# Nanobody mutations against an HTH MarR-type domain

The target was an HTH MarR-type domain-containing protein from Streptomycetaceae.

Target sequence: MLDAQRAIGYLIRVGQQVHTKLWSEHVGSELTAPQYAVLDALELEPGADQRTVGELASLDKATMAEMVSRLVRRGLVQRRRDPSDGRRNLLSLSPAGQDLLHRSAAGVAEVQRLLLAPLAEEEHEAALALIGKAARL

Starting nanobody, numbered sequentially rather than by an antibody scheme: QVQLVESGGGLVQPGGSLRLSCAASGFTLSLAAVNWYRQVPGQGLEWVTSIQPGGTTYYADSVKGRFTVSRDNPKSTVSLQMNSLKPEDTGVYYCMAQPRGLFVIYHWGQGTQVTVSS

All structures and binding effects described here were predicted by computer, and none is an experimental finding.

## CDR1 and CDR3

The first candidate carried A33S in CDR1, where Ala33 had no steady contact with the target. The mutation was predicted to be helpful, and this became the working design. Ser33 made no steady contact either. Elsewhere, the binder's Leu45 settled against target Ala106, while its Gln52 stopped resting against target Glu43. These shifts did not clearly explain the gain.

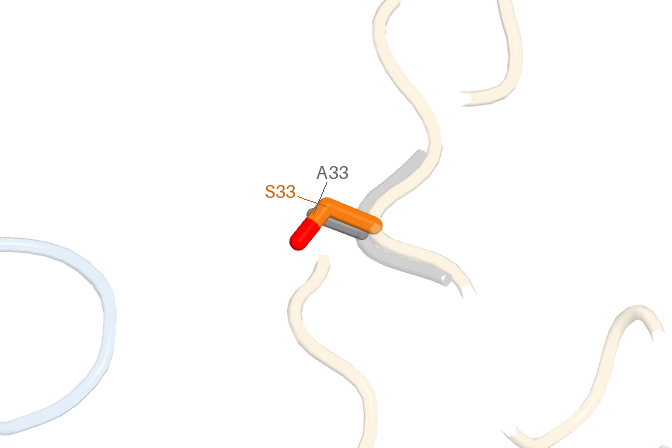
A33S, with the old side chain in gray and the new one in orange; target residues, blue in the close-ups, are too distant to appear here. Here and below, any dashes link polar atoms that lie close in one sampled model; the text counts only contacts that most of the models share.

Next came P99E, L102R and I105L in CDR3. Pro99 had no steady contact, Leu102 grazed target Leu137, and Ile105 lay against target His124, Glu125 and Leu128. Together the mutations were predicted to be helpful, and all were carried forward. Arg102 hydrogen-bonded to the backbone of Leu137, Leu105 kept Glu125 and Leu128, and Glu99 found no partner. The binder's Gln52 returned to Glu43, but its Leu45 left target Ala106, its Pro53 left target Leu44, and its Gln98 lost a hydrogen bond to target Asp40. Arginine's ability to reach an exposed backbone may have helped, though no mutation could be credited alone.

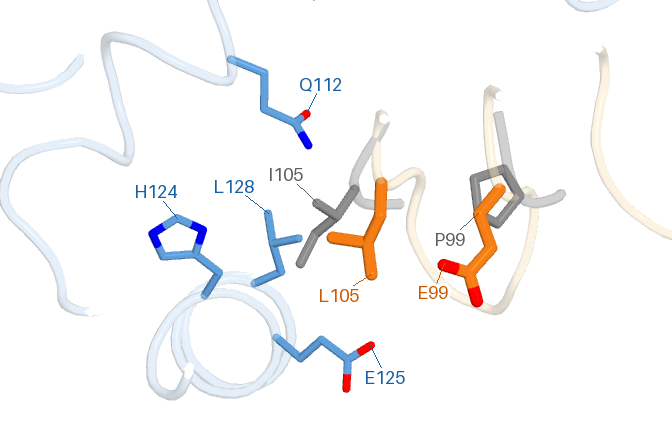
I105L and P99E, shown with target Gln112, His124, Glu125 and Leu128.

## Around target Asp40, Glu43 and His102

Y58T in CDR2 was combined with R100G and Y106F in CDR3. Tyr58 had covered target Glu43, Gln98 and His102. Arg100 had formed a salt bridge with target Asp40 and leaned on Leu44, and Tyr106 had rested on target Ala109 and Gln112. This candidate was predicted to be very harmful. Thr58 reached only Gln98 and Gly100 held nothing, whereas Phe106 kept both of the tyrosine's partners. The binder's Tyr37 gained a hydrogen bond to the backbone of target His102. The lost salt bridge and the smaller side chain at 58 were the likeliest costs.

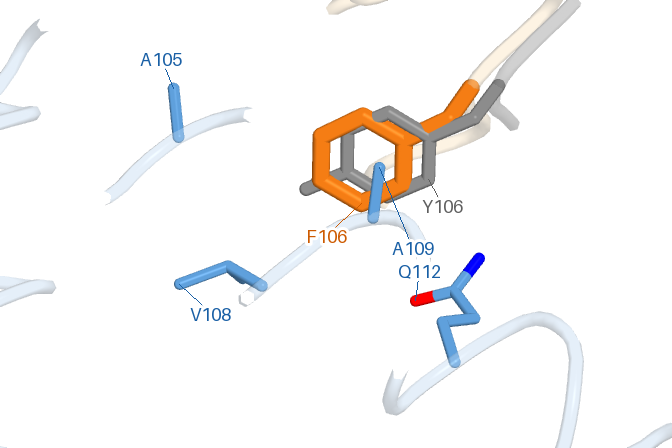
Y106F beside target Ala105, Val108, Ala109 and Gln112.

The following candidate placed aromatic rings at three binder positions with S33W, Q52Y and R100Y. Ser33 had only brushed target Leu44, Gln52 had hydrogen-bonded to and rested on Glu43, and Arg100 had paired with Asp40. The combination was predicted to be harmful. Trp33 lay on Leu44, Tyr52 hydrogen-bonded to target Glu43 and His102, and Tyr100 touched Leu44 and hydrogen-bonded to Asp40. The binder's Tyr58 left Glu43 and gained a hydrogen bond to target Gln98. A neutral hydrogen bond was perhaps a poor replacement for the charge pair at Asp40, whatever the rings added.

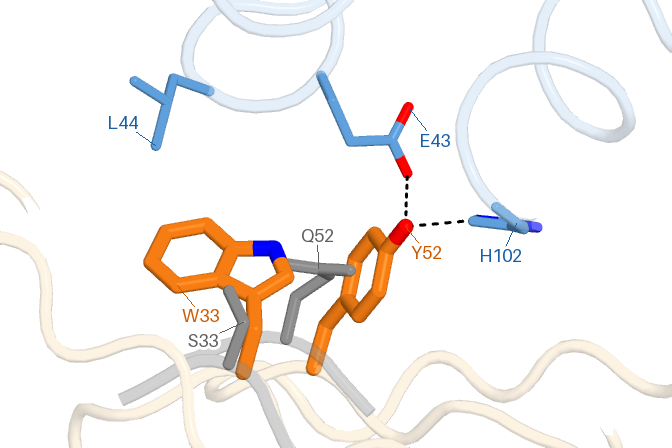
Q52Y and S33W near target Glu43, Leu44 and His102.

Y58R, R102I and V104G were tried together. In the working design, Tyr58 spanned target Glu43, Gln98 and His102, Arg102 bonded to the Leu137 backbone, and Val104 made a hydrogen bond through its own backbone to target Gln112. These mutations, too, were predicted to be harmful. Arg58 formed a salt bridge with Glu43 and kept Gln98, but lost His102. Ile102 merely lay against Leu137, Gly104 only skimmed Gln112 and Leu128, and the binder's Pro53 regained Leu44. Glycine may have loosened CDR3, and the new salt bridge apparently did not repay the combined losses.

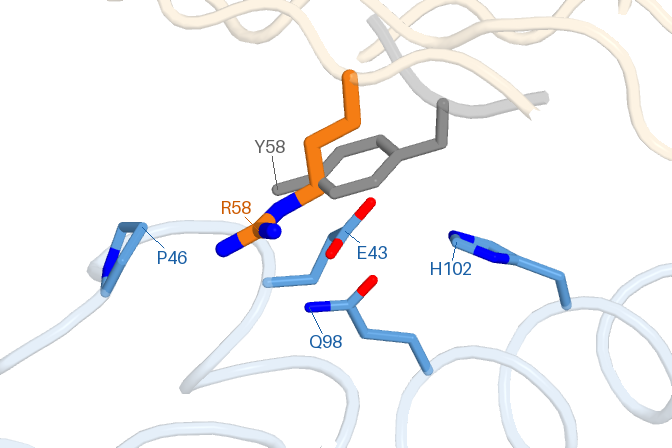
Y58R among target Glu43, Pro46, Gln98 and His102.

Y58F, on its own, removed the hydroxyl from the ring that lay across target Glu43, Gln98 and His102. It was predicted to be harmless, with no real gain, and the working design kept Tyr58. Phe58 touched the same residues, which suggested that the ring mattered here and the hydroxyl was dispensable.

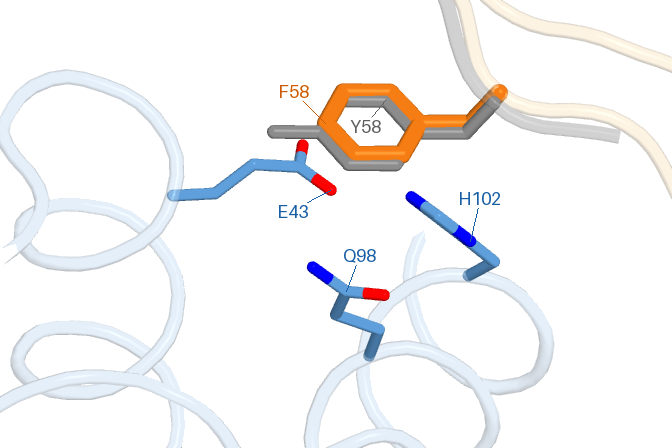
Y58F facing target Glu43, Gln98 and His102.

## CDR3 along the target's C-terminal helices

Y58F appeared again with F103R and Y106M. Besides Tyr58's patch, this involved Phe103, which sat on target Leu128, Ala129 and Gly132, and Tyr106, on Ala109 and Gln112. The set was predicted to be strongly harmful. Arg103 abandoned the nonpolar surface for a salt bridge with target Glu125, and Met106 touched Val108 and Ala109 but not Gln112. Phe58 lost target His102, the binder's Arg102 lost its bond to Leu137, and its Pro53 met Leu44. Since Y58F alone had been tolerated, the loss of the CDR3 rings was the probable cause. Small residues such as alanine and glycine leave shallow helix surfaces that a flat ring can cover well.

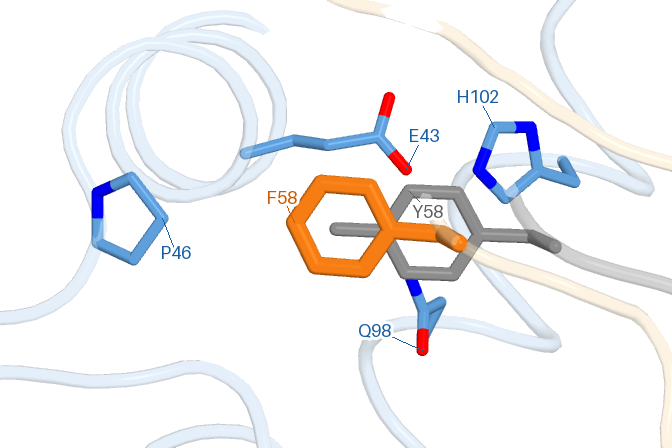
Y58F with target Glu43, Pro46, Gln98 and His102.

The single mutation Y106R replaced the ring resting on target Ala109 and Gln112. It was predicted to be severely harmful. No reliable binding arrangement emerged, so Arg106's contacts could not be read. A flexible, charged side chain was plausibly ill suited to this largely nonpolar stretch of helix.

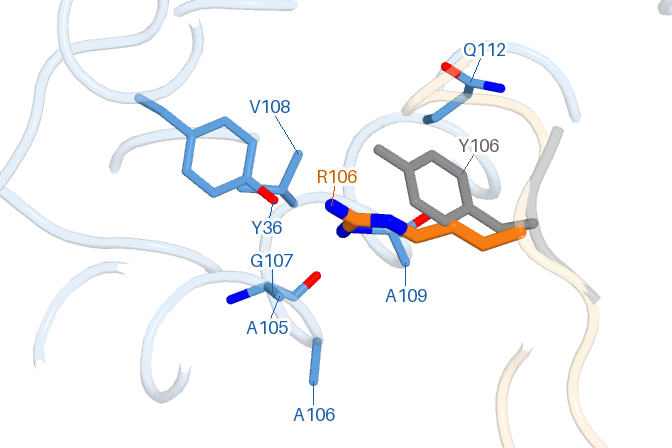
Y106R, laid onto the working design's pose, near target Tyr36, Ala105, Ala106, Val108, Ala109 and Gln112.

Another single mutation, L105Y, enlarged the binder side chain lying against target Glu125 and Leu128. The swap was predicted to be harmless but no improvement, and Leu105 stayed. Tyr105 kept Leu128 and let go of Glu125, while the binder's Arg102 lost its hydrogen bond to Leu137. Neither lost contact seemed essential, and the position appeared to accept different hydrophobic shapes against Leu128.

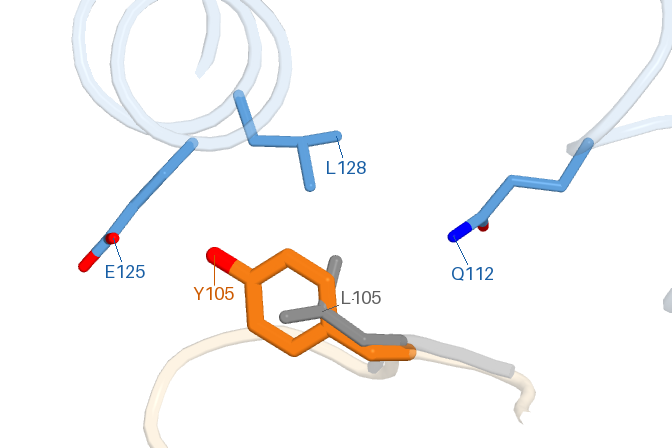
L105Y next to target Gln112, Glu125 and Leu128.

## The target's acidic side chains

One candidate joined S33L, Y58Q and R100N. Ser33 had been at the fringe of target Leu44, Tyr58 on Glu43, Gln98 and His102, and Arg100 on Asp40 and Leu44. The result was predicted to be very harmful. Leu33 only grazed Glu43, Gln58 touched and hydrogen-bonded to target His102 alone, and Asn100 kept Leu44 without Asp40. The binder's Gln52 also stopped resting on Glu43. As in the candidate with Y58T and R100G, ring and salt bridge disappeared together, so their likely costs could not be separated.

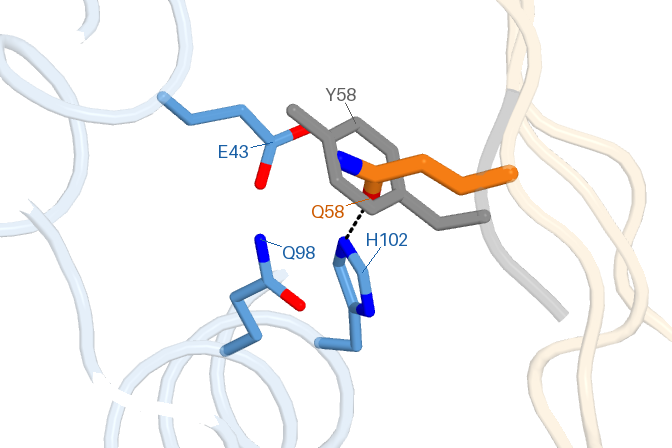
Y58Q alongside target Glu43, Gln98 and His102.

Q52L and T57A in CDR2 were then paired with G101R in CDR3. Gln52 had hydrogen-bonded to and leaned on target Glu43, while Thr57 and Gly101 had no steady partners. This trio was predicted to be helpful and entered the working design. Leu52 stayed against Glu43 without the hydrogen bond, and Ala57 remained out of contact. Arg101 formed a salt bridge with target Glu125, and the binder's Phe103 extended to Leu137. The salt bridge was a plausible source of the gain, although it was not tested alone. Unlike F103R, G101R reached Glu125 from an unused position and left the ring at 103 in place.

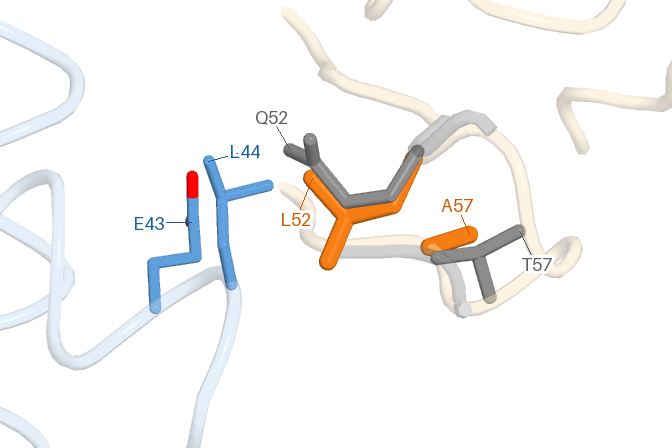
Q52L and T57A, shown with target Glu43 and Leu44.

## Side-chain size in the binder's loops

L52G, F103A and Y106I shortened three binder side chains. Leu52 had touched target Glu43, Phe103 had covered Leu128, Gly132 and Leu137, and Tyr106 had covered Ala109 and Gln112. Their joint effect was predicted to be highly harmful. Gly52 lost steady contact, Ala103 retained only Leu128, and Ile106 only Ala109. The smaller residues probably left too much of the target uncovered.

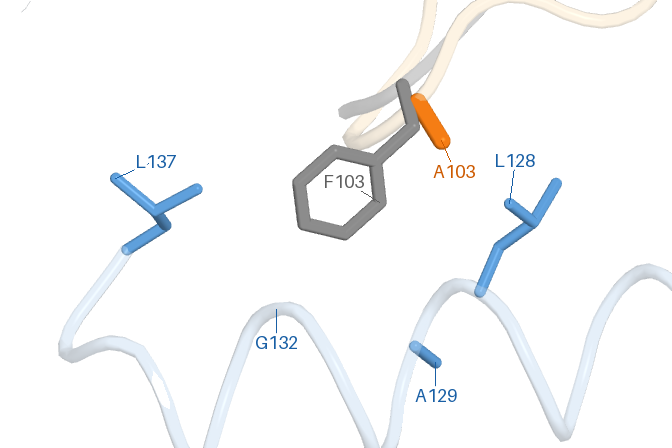
F103A over target Leu128, Ala129, Gly132 and Leu137.

S30A in CDR1 and G54N in CDR2 changed residues with no steady target contact. They came with V104T, at the residue whose backbone bonded to target Gln112. The candidate was predicted to be harmless, roughly matching the working design, and was not adopted. Ala30 and Asn54 stayed clear of the target, and Thr104 preserved the hydrogen bond. Threonine branches like valine, so it may have held the backbone in a way that glycine had not.

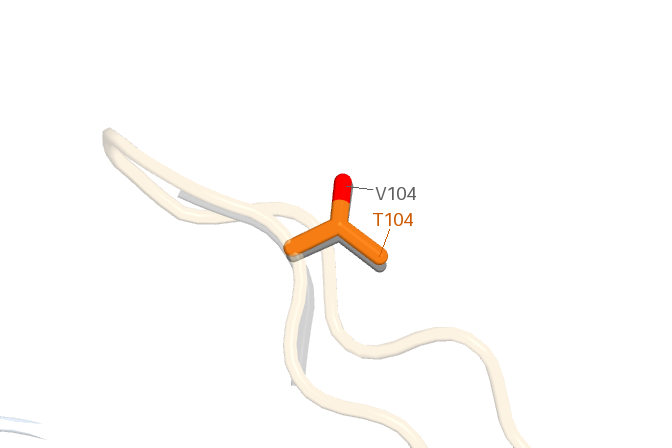
V104T, with no target residue close enough to be drawn.

With L52Y, R101N and Y106R, the binder residues replaced were those touching target Glu43, pairing with Glu125, and resting on Ala109 and Gln112, respectively. The combination was predicted to be severely harmful. The complex could not be modelled with confidence, leaving the new contacts unknown. Y106R had done the same alone and may have been enough, so little could be learned about the other two mutations.

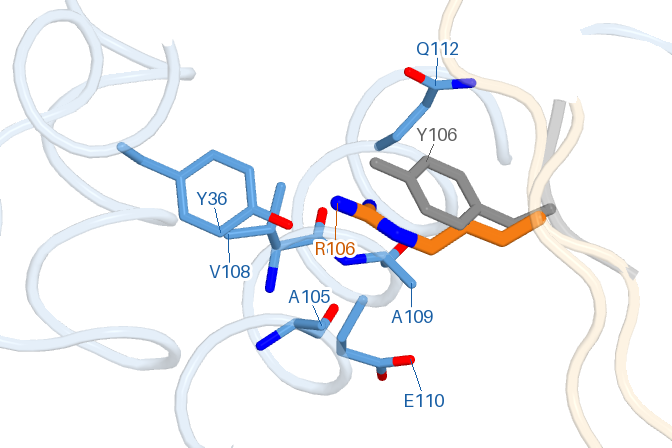
Y106R, laid onto the working design's pose, near target Tyr36, Ala105, Val108, Ala109, Glu110 and Gln112.

L52V, F103V and L105Q altered the leucine against target Glu43, the ring over Leu128, Gly132 and Leu137, and the leucine against Glu125 and Leu128. Taken together, they were predicted to be harmful. Val52 kept Glu43 and added Leu44, but Val103 and Gln105 each touched only Leu128. Less cover from position 103 and a polar group beside Leu128 were the likely drawbacks.

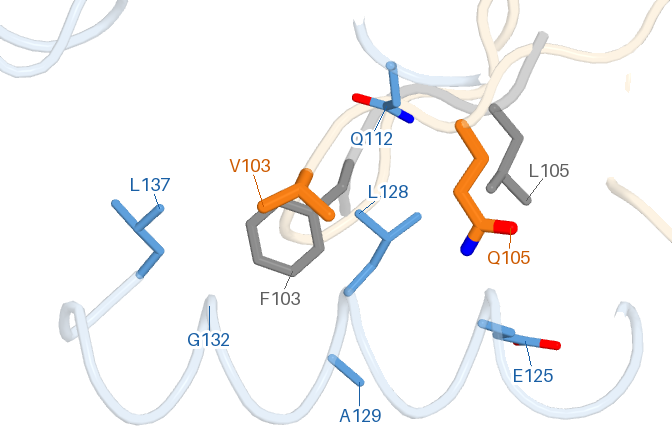
F103V and L105Q with target Gln112, Glu125, Leu128, Ala129, Gly132 and Leu137.

## The whole interface

The best design overall carried A33S, Q52L, T57A, P99E, G101R, L102R and I105L. It was predicted to bind far better than the starting nanobody, with a confidently modelled interface.

Final sequence: QVQLVESGGGLVQPGGSLRLSCAASGFTLSLASVNWYRQVPGQGLEWVTSILPGGTAYYADSVKGRFTVSRDNPKSTVSLQMNSLKPEDTGVYYCMAQERRRFVLYHWGQGTQVTVSS

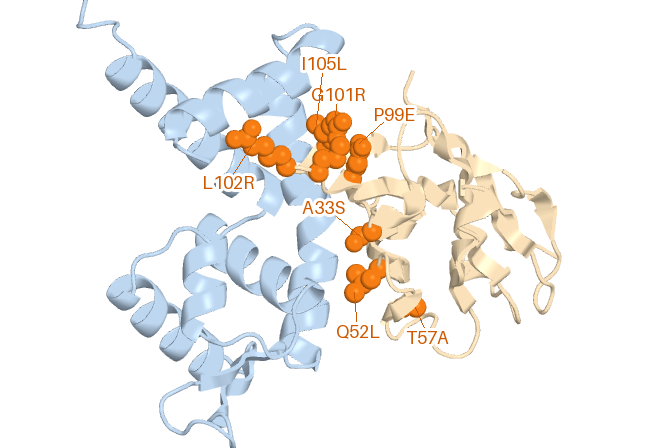
The final complex, with the target in pale blue, the binder in pale orange and the side chains that differ from the start as orange spheres.

The predictions favored a binder that covered the target's shallow helix surfaces with aromatic rings: Tyr106 on target Ala109 and Gln112, Phe103 on Leu128, Gly132 and Leu137, and tyrosine or phenylalanine at 58 on target Gln98 and His102. They also favored positive charges beside those rings, with Arg100 at target Asp40 and Arg101 at Glu125. The evidence for positions 100, 101 and 103 came only from combined mutations.

In support, the models accepted leucine or tyrosine at binder position 105 against target Leu128, and valine or threonine at 104 with its backbone bonded to Gln112. Leu52 lay against target Glu43, and Arg102 offered a useful-looking but dispensable bond to the Leu137 backbone. From the framework, Trp47 met target His102, Tyr37 met Ala106, and Trp108 met Ala106 and Ala109, though none of these was varied.

The predictions argued most directly against arginine at binder position 106. They also disfavored candidates that shrank the rings, traded a ring for a salt bridge, removed the charge at 100 or put glycine at 104.